Engineer: The site on this coil-containing protein from Pontosvirinae is a helix with leucines and methionines beside glutamates, next to a loop and a strand. How does a minibinder cover greasy side chains with so much charge nearby?

The target is: MLKLYRDLNDHQLPWIVVSDTQWGNWKGTIEAAVDSYETNLAAEGVRGEDPYVQNNIRVEAEGLNTEELKLMMVLNG

The starting binder is: LSLREFKRNPPRDPRELVRAFMEWLEKARRNAKSPEEFYEATATIAALVKRHLGVDVPLPANGGDEAGAMRAYERLMRELRRLLGQ

Predicted structure:
């Protein structure tokens, strides 16, 4: 179960994807955020960046797996 | 019907499901920026079809080219039309 967060204060790297067990890294596009999550998940011992240390984040999507999140991006165009 | 809304409250009517998947498949064809993205979107919709309708639609292998992605699209769209009774 994934969450996509937006950091409302960081216009350069506003996107991160996380799950209950793994974090990605903050990235400039949703696609890059998904990719960093997948990279960290495949790598042993890489946790990623904690999104909850940021003051001003918003949940942009939840309840999707990585394939579905990528599909959502294509459908939104 | 957005994918986000679908995951929150999927339609109960199988015909509404099929129409949503057909709409998404059309959008994926229009919006995908590469044959790889198009094929992956098609395969993800096929997985949703299997999960929500119980129909397994085998797709051609991902060749990384537009012709292969279009064959996968046509295979899945044909099955969705069949499920509507066309």
């Amino acid at each position: 179960m994934l969450k996509l967060y937006r950091d409302l204060n960081d216009h350069q790297l506003p996107w991160i994807v996380v799950s209950d067990t793994q974090w990605g890294n903050w990235k400039g596009t949703i696609e890059a955020a998904v990719d960093s999550y997948e990279t960290n998940l495949a790598a042993e011992g890489v946790r990623g960046e904690d999104p909850y240390v940021q003051n001003n984040i918003r949940v942009e999507a939840e309840g999707l797996n990585t394939e579905e999140l990528k599909l959502m991006m294509v459908l939104n165009g | 019907l957005s994918l986000r809304e679908f995951k929150r409250n999927p339609p109960r009517d199988p015909r509404e499901l099929v129409r949503a998947f057909m709409e998404w498949l059309e959008k994926a064809r229009r919006n995908a920026k590469s044959p790889e993205e198009f094929y992956e979107a098609t395969a993800t919709i096929a997985a949703l079809v299997k999960r929500h309708l119980g129909v397994d639609v085998p797709l051609p292998a991902n060749g990384g080219d537009e012709a292969g992605a279009m064959r996968a699209y046509e295979r899945l769209m044909r099955e969705l039309r069949r499920l509507l009774g066309q």

Analyst: It starts with L3, W24 and I45 against the target's leucines, and K7 and R51 paired with target E68. All structures and outcomes here are predictions, with no measured affinities behind them. Each round is compared with the incumbent, the best design so far.

Engineer: The opening round combines L3D, K27H and I45T. Binder L3 packs against target L64, E68, L71 and M72, K27 grazes L75, and I45 rests on L71. Is the variant tighter or looser?

Analyst: Far looser, by prediction, with no reliable pose. An aspartate among hydrophobic residues and beside a glutamate is a plausible cause, but the three mutations cannot be separated.

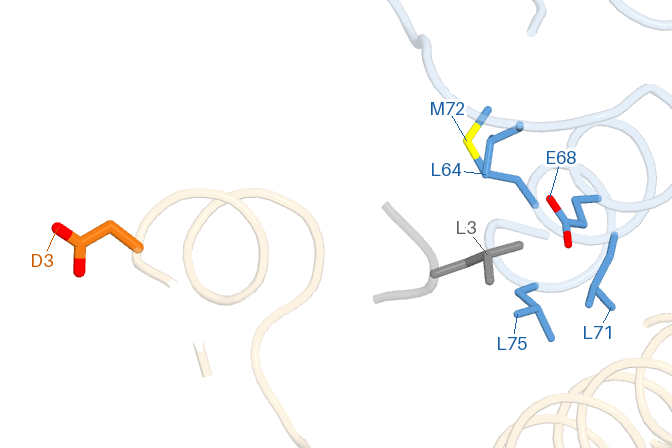
L3D laid onto the earlier pose near target L64, E68, L71, M72 and L75, with the old side chain gray, the new one orange and target residues blue. In every panel, a dashed line is a polar contact in that particular model; the text counts only contacts that most of the models share.

Engineer: Imagine K7L alone. The lysine lies against target L64 and forms a salt bridge with E68. How would affinity compare?

Analyst: Predicted affinity is comparable, so the incumbent stays. Leucine packs against both residues, while binder L3 loses L64. The salt bridge seems dispensable, perhaps because binder R51 also pairs with E68.

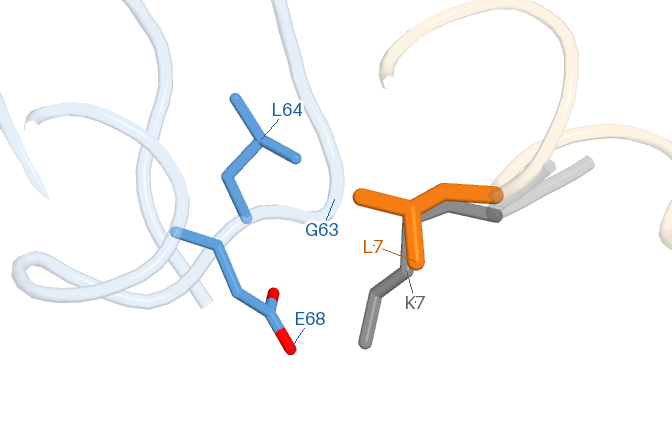
K7L beside target G63, L64 and E68.

Engineer: Binder A32, in a loop, only brushes target V74. Does A32S bind more tightly?

Analyst: No, just as tightly in the model. Serine brushes V74 too, and binder N31 loses its hydrogen bond to the backbone of target L75 at no evident cost.

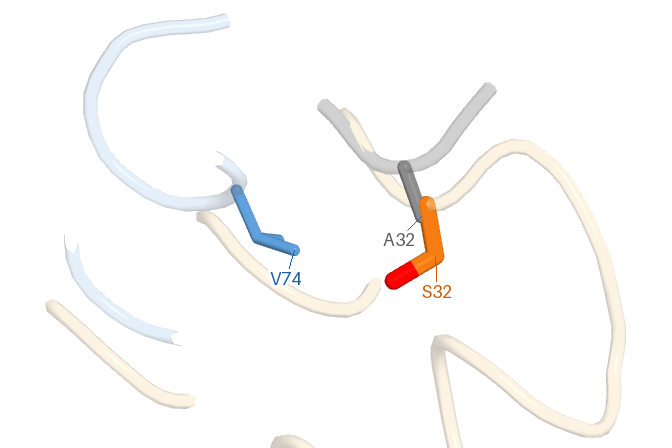
A32S beside target V74.

Engineer: Can A28S be regarded as beneficial? That alanine, on the binder's second helix, lightly touches target V74 and L75.

Analyst: No, it is predicted to be inconsequential. Serine grazes those two and L71. Binder K27 gains packing on target L75, while N31 loses it on G77. Another small residue apparently fits here.

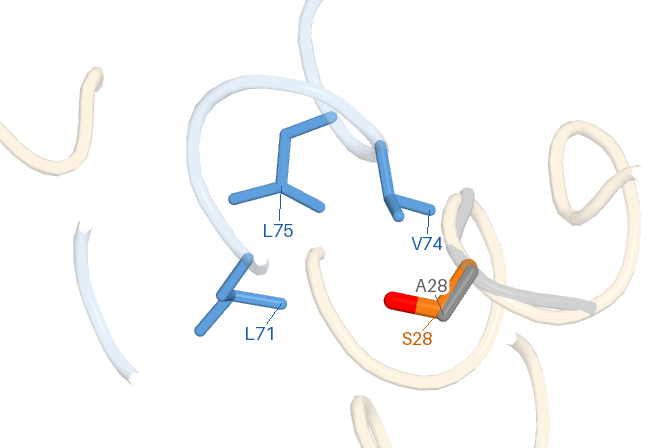
A28S with target L71, V74 and L75.

Engineer: A41G removes a methyl group on the binder's third helix that just reaches target L71. Tighter or looser?

Analyst: Neither; computed affinity is about the same. Glycine keeps a marginal contact with L71, so the methyl probably contributes little.

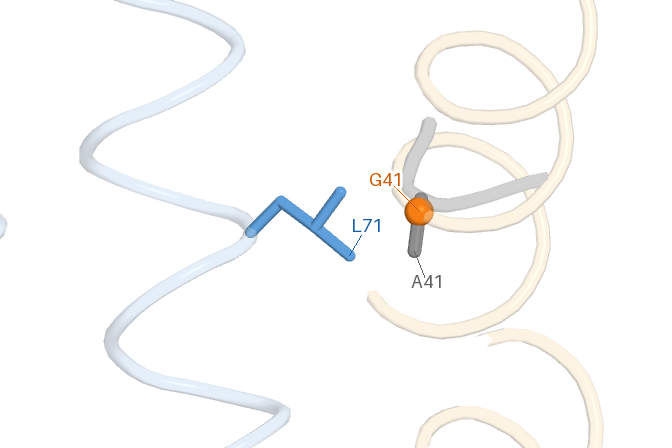
A41G near target L71.

Engineer: Suppose L3Y, K27E and A28P come together. L3 sits against target L64, E68, L71 and M72, while K27 skims L75 and A28 skims V74 and L75. What happens to affinity?

Analyst: It is predicted to fall sharply, and no dependable pose emerges. Tyrosine may crowd the leucine's space, proline may disrupt the second helix, and glutamate adds negative charge near an acidic target. Any could contribute.

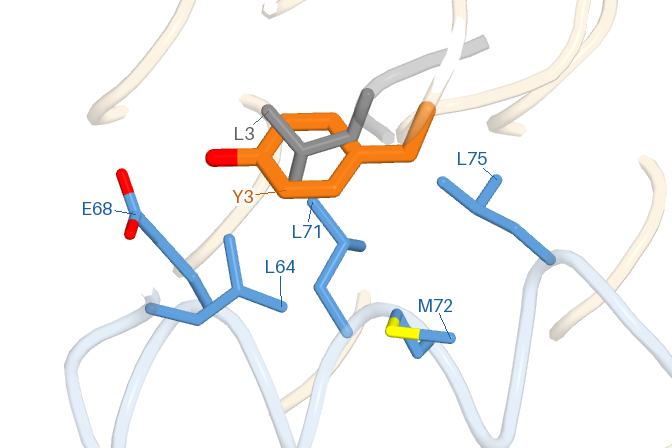
L3Y with target L64, E68, L71, M72 and L75.

Engineer: Binder W24 leans on target L75. Does W24M tighten binding?

Analyst: No, modelled binding is much the same. Methionine still covers L75; binder R4 gains target M72, and L3 loses L64. A hydrophobic side chain seems sufficient without the aromatic ring.

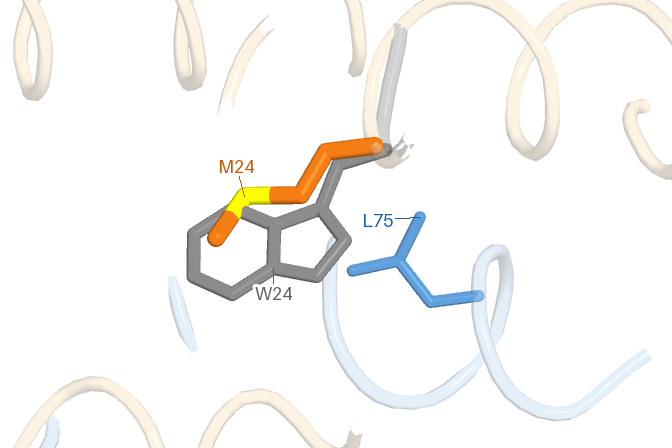
W24M against target L75.

Engineer: Is T44K beneficial? The threonine, on the binder's third helix, nestles against target E67, E68 and L71.

Analyst: No, it is predicted to be detrimental. Lysine forms a salt bridge with E67 and packs against E67 and L71, but gives up E68. Binder K7 gains packing on E68, while L3 loses target L64 and N31 loses packing on V74. The compact threonine probably fits in a way that a new charge pair cannot make up for.

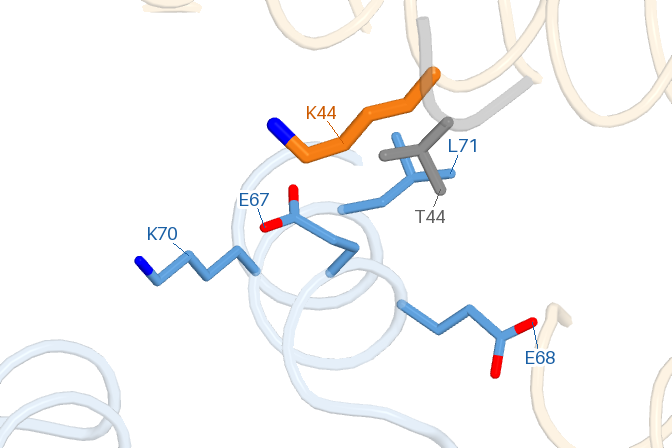
T44K among target E67, E68, K70 and L71.

Engineer: Take R4Q, A41N and I45A together. R4 hydrogen-bonds to the backbone of target E60, A41 grazes L71, and I45 packs against it. Tighter or looser?

Analyst: Much looser in the prediction, without a trustworthy pose. Shrinking I45 while placing a polar group nearby could leave target L71 poorly covered, though no mutation is isolated. The starting design remains the incumbent.

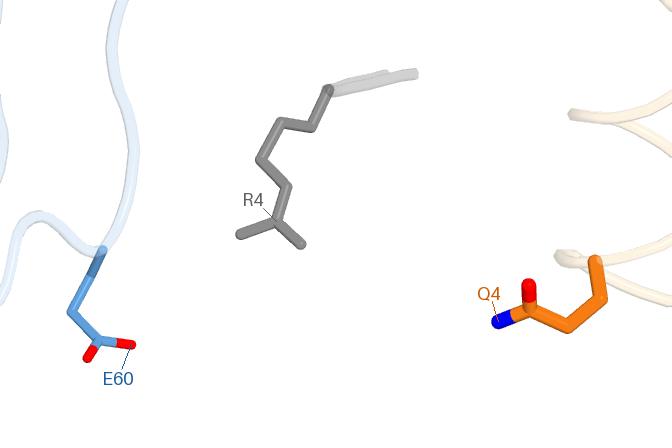
R4Q laid onto the earlier pose near target E60.

Engineer: Imagine R4E, E40K and L48M instead. R4 has that backbone bond to target E60, E40 has no steady target contact, and L48 brushes E68 and L71. How would affinity compare?

Analyst: Predicted affinity is higher, and this becomes the incumbent. Binder E4 packs against target A61 and hydrogen-bonds to the backbone of E62, and K7 gains packing on E68. M48 only grazes target L71, and K40 sits near the like-charged target K70. The new grip on the strand may help, but the credit belongs to the set.

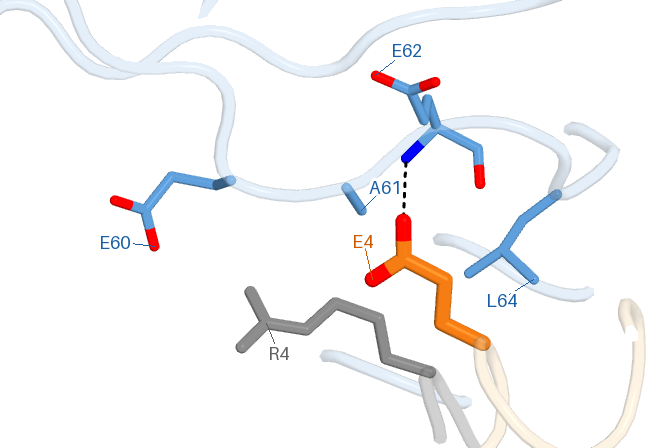
R4E beside target E60, A61, E62 and L64.

Engineer: Binder E37 packs against target V74 and lies close to target E31. Does E37Q bind more tightly?

Analyst: Yes, it is predicted to, and it is carried forward. Glutamine keeps the V74 contact with nearly the same shape and no charge, which likely relieves repulsion from E31.

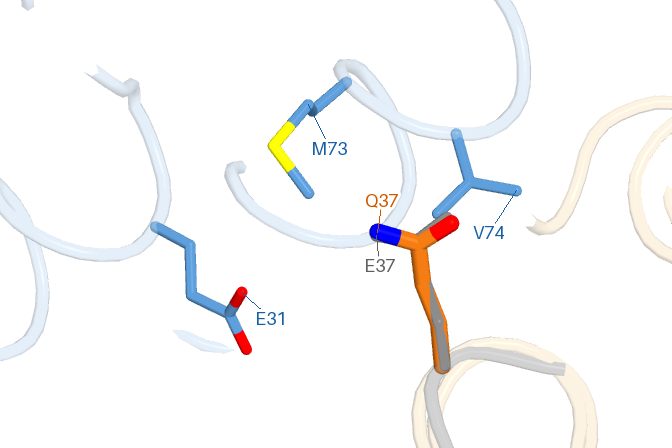
E37Q with target E31, M73 and V74.

Engineer: Is Y73F beneficial? This tyrosine, on the binder's fourth helix, makes no lasting contact with the target.

Analyst: No, the prediction is essentially unchanged. Phenylalanine makes none either, so the lost hydroxyl seems irrelevant to the interface.

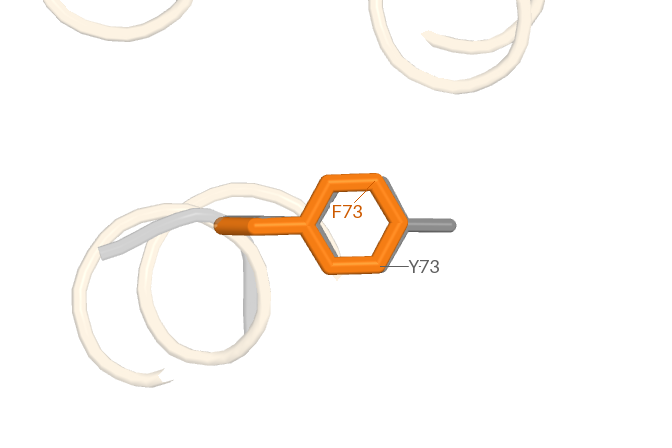
Y73F, with no target residue close enough to draw.

Engineer: Consider A28T, I45M and R51K. A28 skims target V74 and L75, I45 rests on L71, and R51 forms a salt bridge with E68. Tighter or looser?

Analyst: Predicted binding is far looser. T28 packs against V74 and M45 still meets L71, but K51 has no steady target contact and binder T44 loses E68. Weaker engagement of E68 may be the cost of these conservative-looking swaps, though none can be singled out.

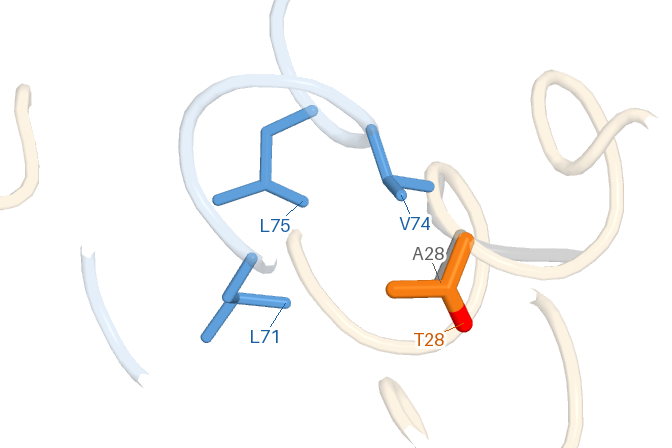
A28T near target L71, V74 and L75.

Engineer: Picture L3F, K7V and A41M. L3 contacts target L64, E68, L71 and M72; K7 packs against L64 and E68 and pairs with the latter; A41 brushes L71 and V74. Where does affinity go?

Analyst: Far lower, in the model. F3 trades E68 for target L75, V7 keeps only L64, and M41 packs against target K70, L71 and V74. Binder E4 gains target M72 and a hydrogen bond to N76 but loses its bond to E62. Binder N31 loses its L75 bond and G77 contact. The added bulk may shift the binder out of register, despite the new packing.

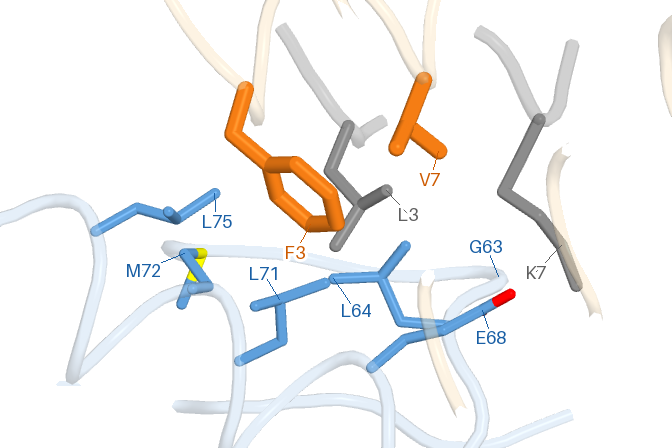
L3F and K7V with target G63, L64, E68, L71, M72 and L75.

Engineer: Does K7H alone bind more tightly, given the lysine's packing on target L64 and E68 and its salt bridge?

Analyst: No, about as tightly, by prediction, and the incumbent stands. Histidine lies against target G63 and L64, while binder E4 gains M72 and loses its E62 bond. As with leucine, the salt bridge from this position appears optional.

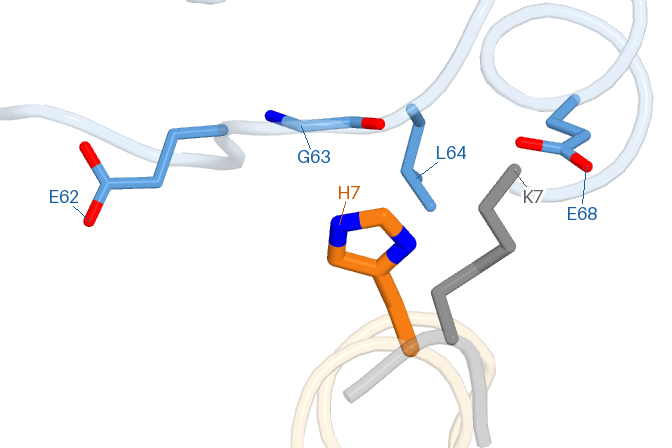
K7H beside target E62, G63, L64 and E68.

Engineer: Can I45H be regarded as beneficial? The isoleucine packs against target L71.

Analyst: No, it is predicted to be strongly detrimental. Histidine still reaches L71, but binder T44 loses E68, as it did in the round containing I45M. A flat, polar ring probably cannot reproduce isoleucine's branched, hydrophobic fit. This mutation is isolated, so it supports the suspicion that position 45 contributed to the earlier combined losses.

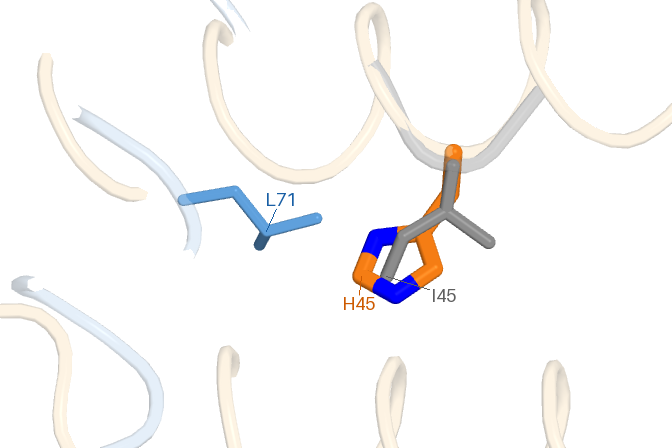
I45H against target L71.

Engineer: L17R changes a leucine on the binder's second helix that has no steady target contact. Tighter or looser?

Analyst: Tighter, as computed, and it becomes the incumbent. Arginine has no steady contact either. Binder K7 gains a hydrogen bond to the backbone of target G63, and L3 loses E68. Added positive charge might suit this acidic target, but the contacts do not clearly explain the gain.

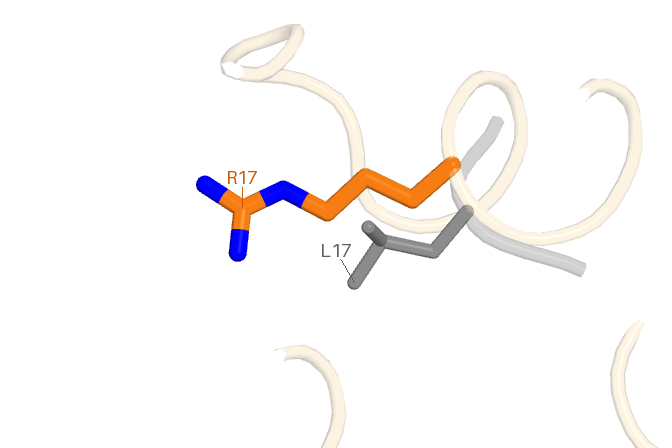
L17R, with no target residue near enough to draw.

Engineer: Which design is best overall?

Analyst: That one, carrying R4E, L17R, E37Q, E40K and L48M. It is predicted to bind far better than the start, with a confidently modelled interface.

Its sequence is: LSLEEFKRNPPRDPRERVRAFMEWLEKARRNAKSPEQFYKATATIAAMVKRHLGVDVPLPANGGDEAGAMRAYERLMRELRRLLGQ

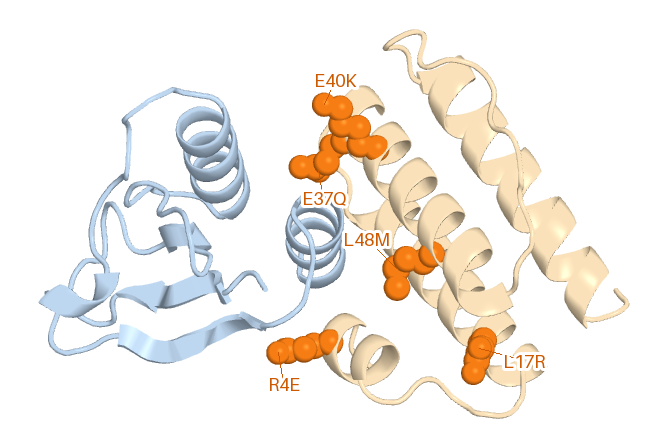
The final complex, with the target pale blue, the binder pale orange and side chains that differ from the start as orange spheres.

Engineer: What does this target want from a binder?

Analyst: The predictions favor a close hydrophobic fit around target L71 and L75. Binder L3 covers both, along with L64 and M72, although its replacements appear only in combinations. Isoleucine at 45 and compact threonine at 44 meet L71, while tryptophan or methionine at 24 covers L75.

Around that core, binder N31 bonds to the backbone of target V74 and L75, E4 to that of E62, and R51 pairs with E68. Neutral glutamine is favored at 37, near target E31, and arginine at 17 helps for uncertain reasons. Position 7 tolerates leucine or histidine, and 28, 32 and 41 each accept another small residue.

The predictions argue against histidine at 45, lysine at 44 and negative charge at 37. Less certainly, they also disfavor other replacements of I45, charged or aromatic residues at 3, proline at 28, larger residues at 41 and lysine at 51.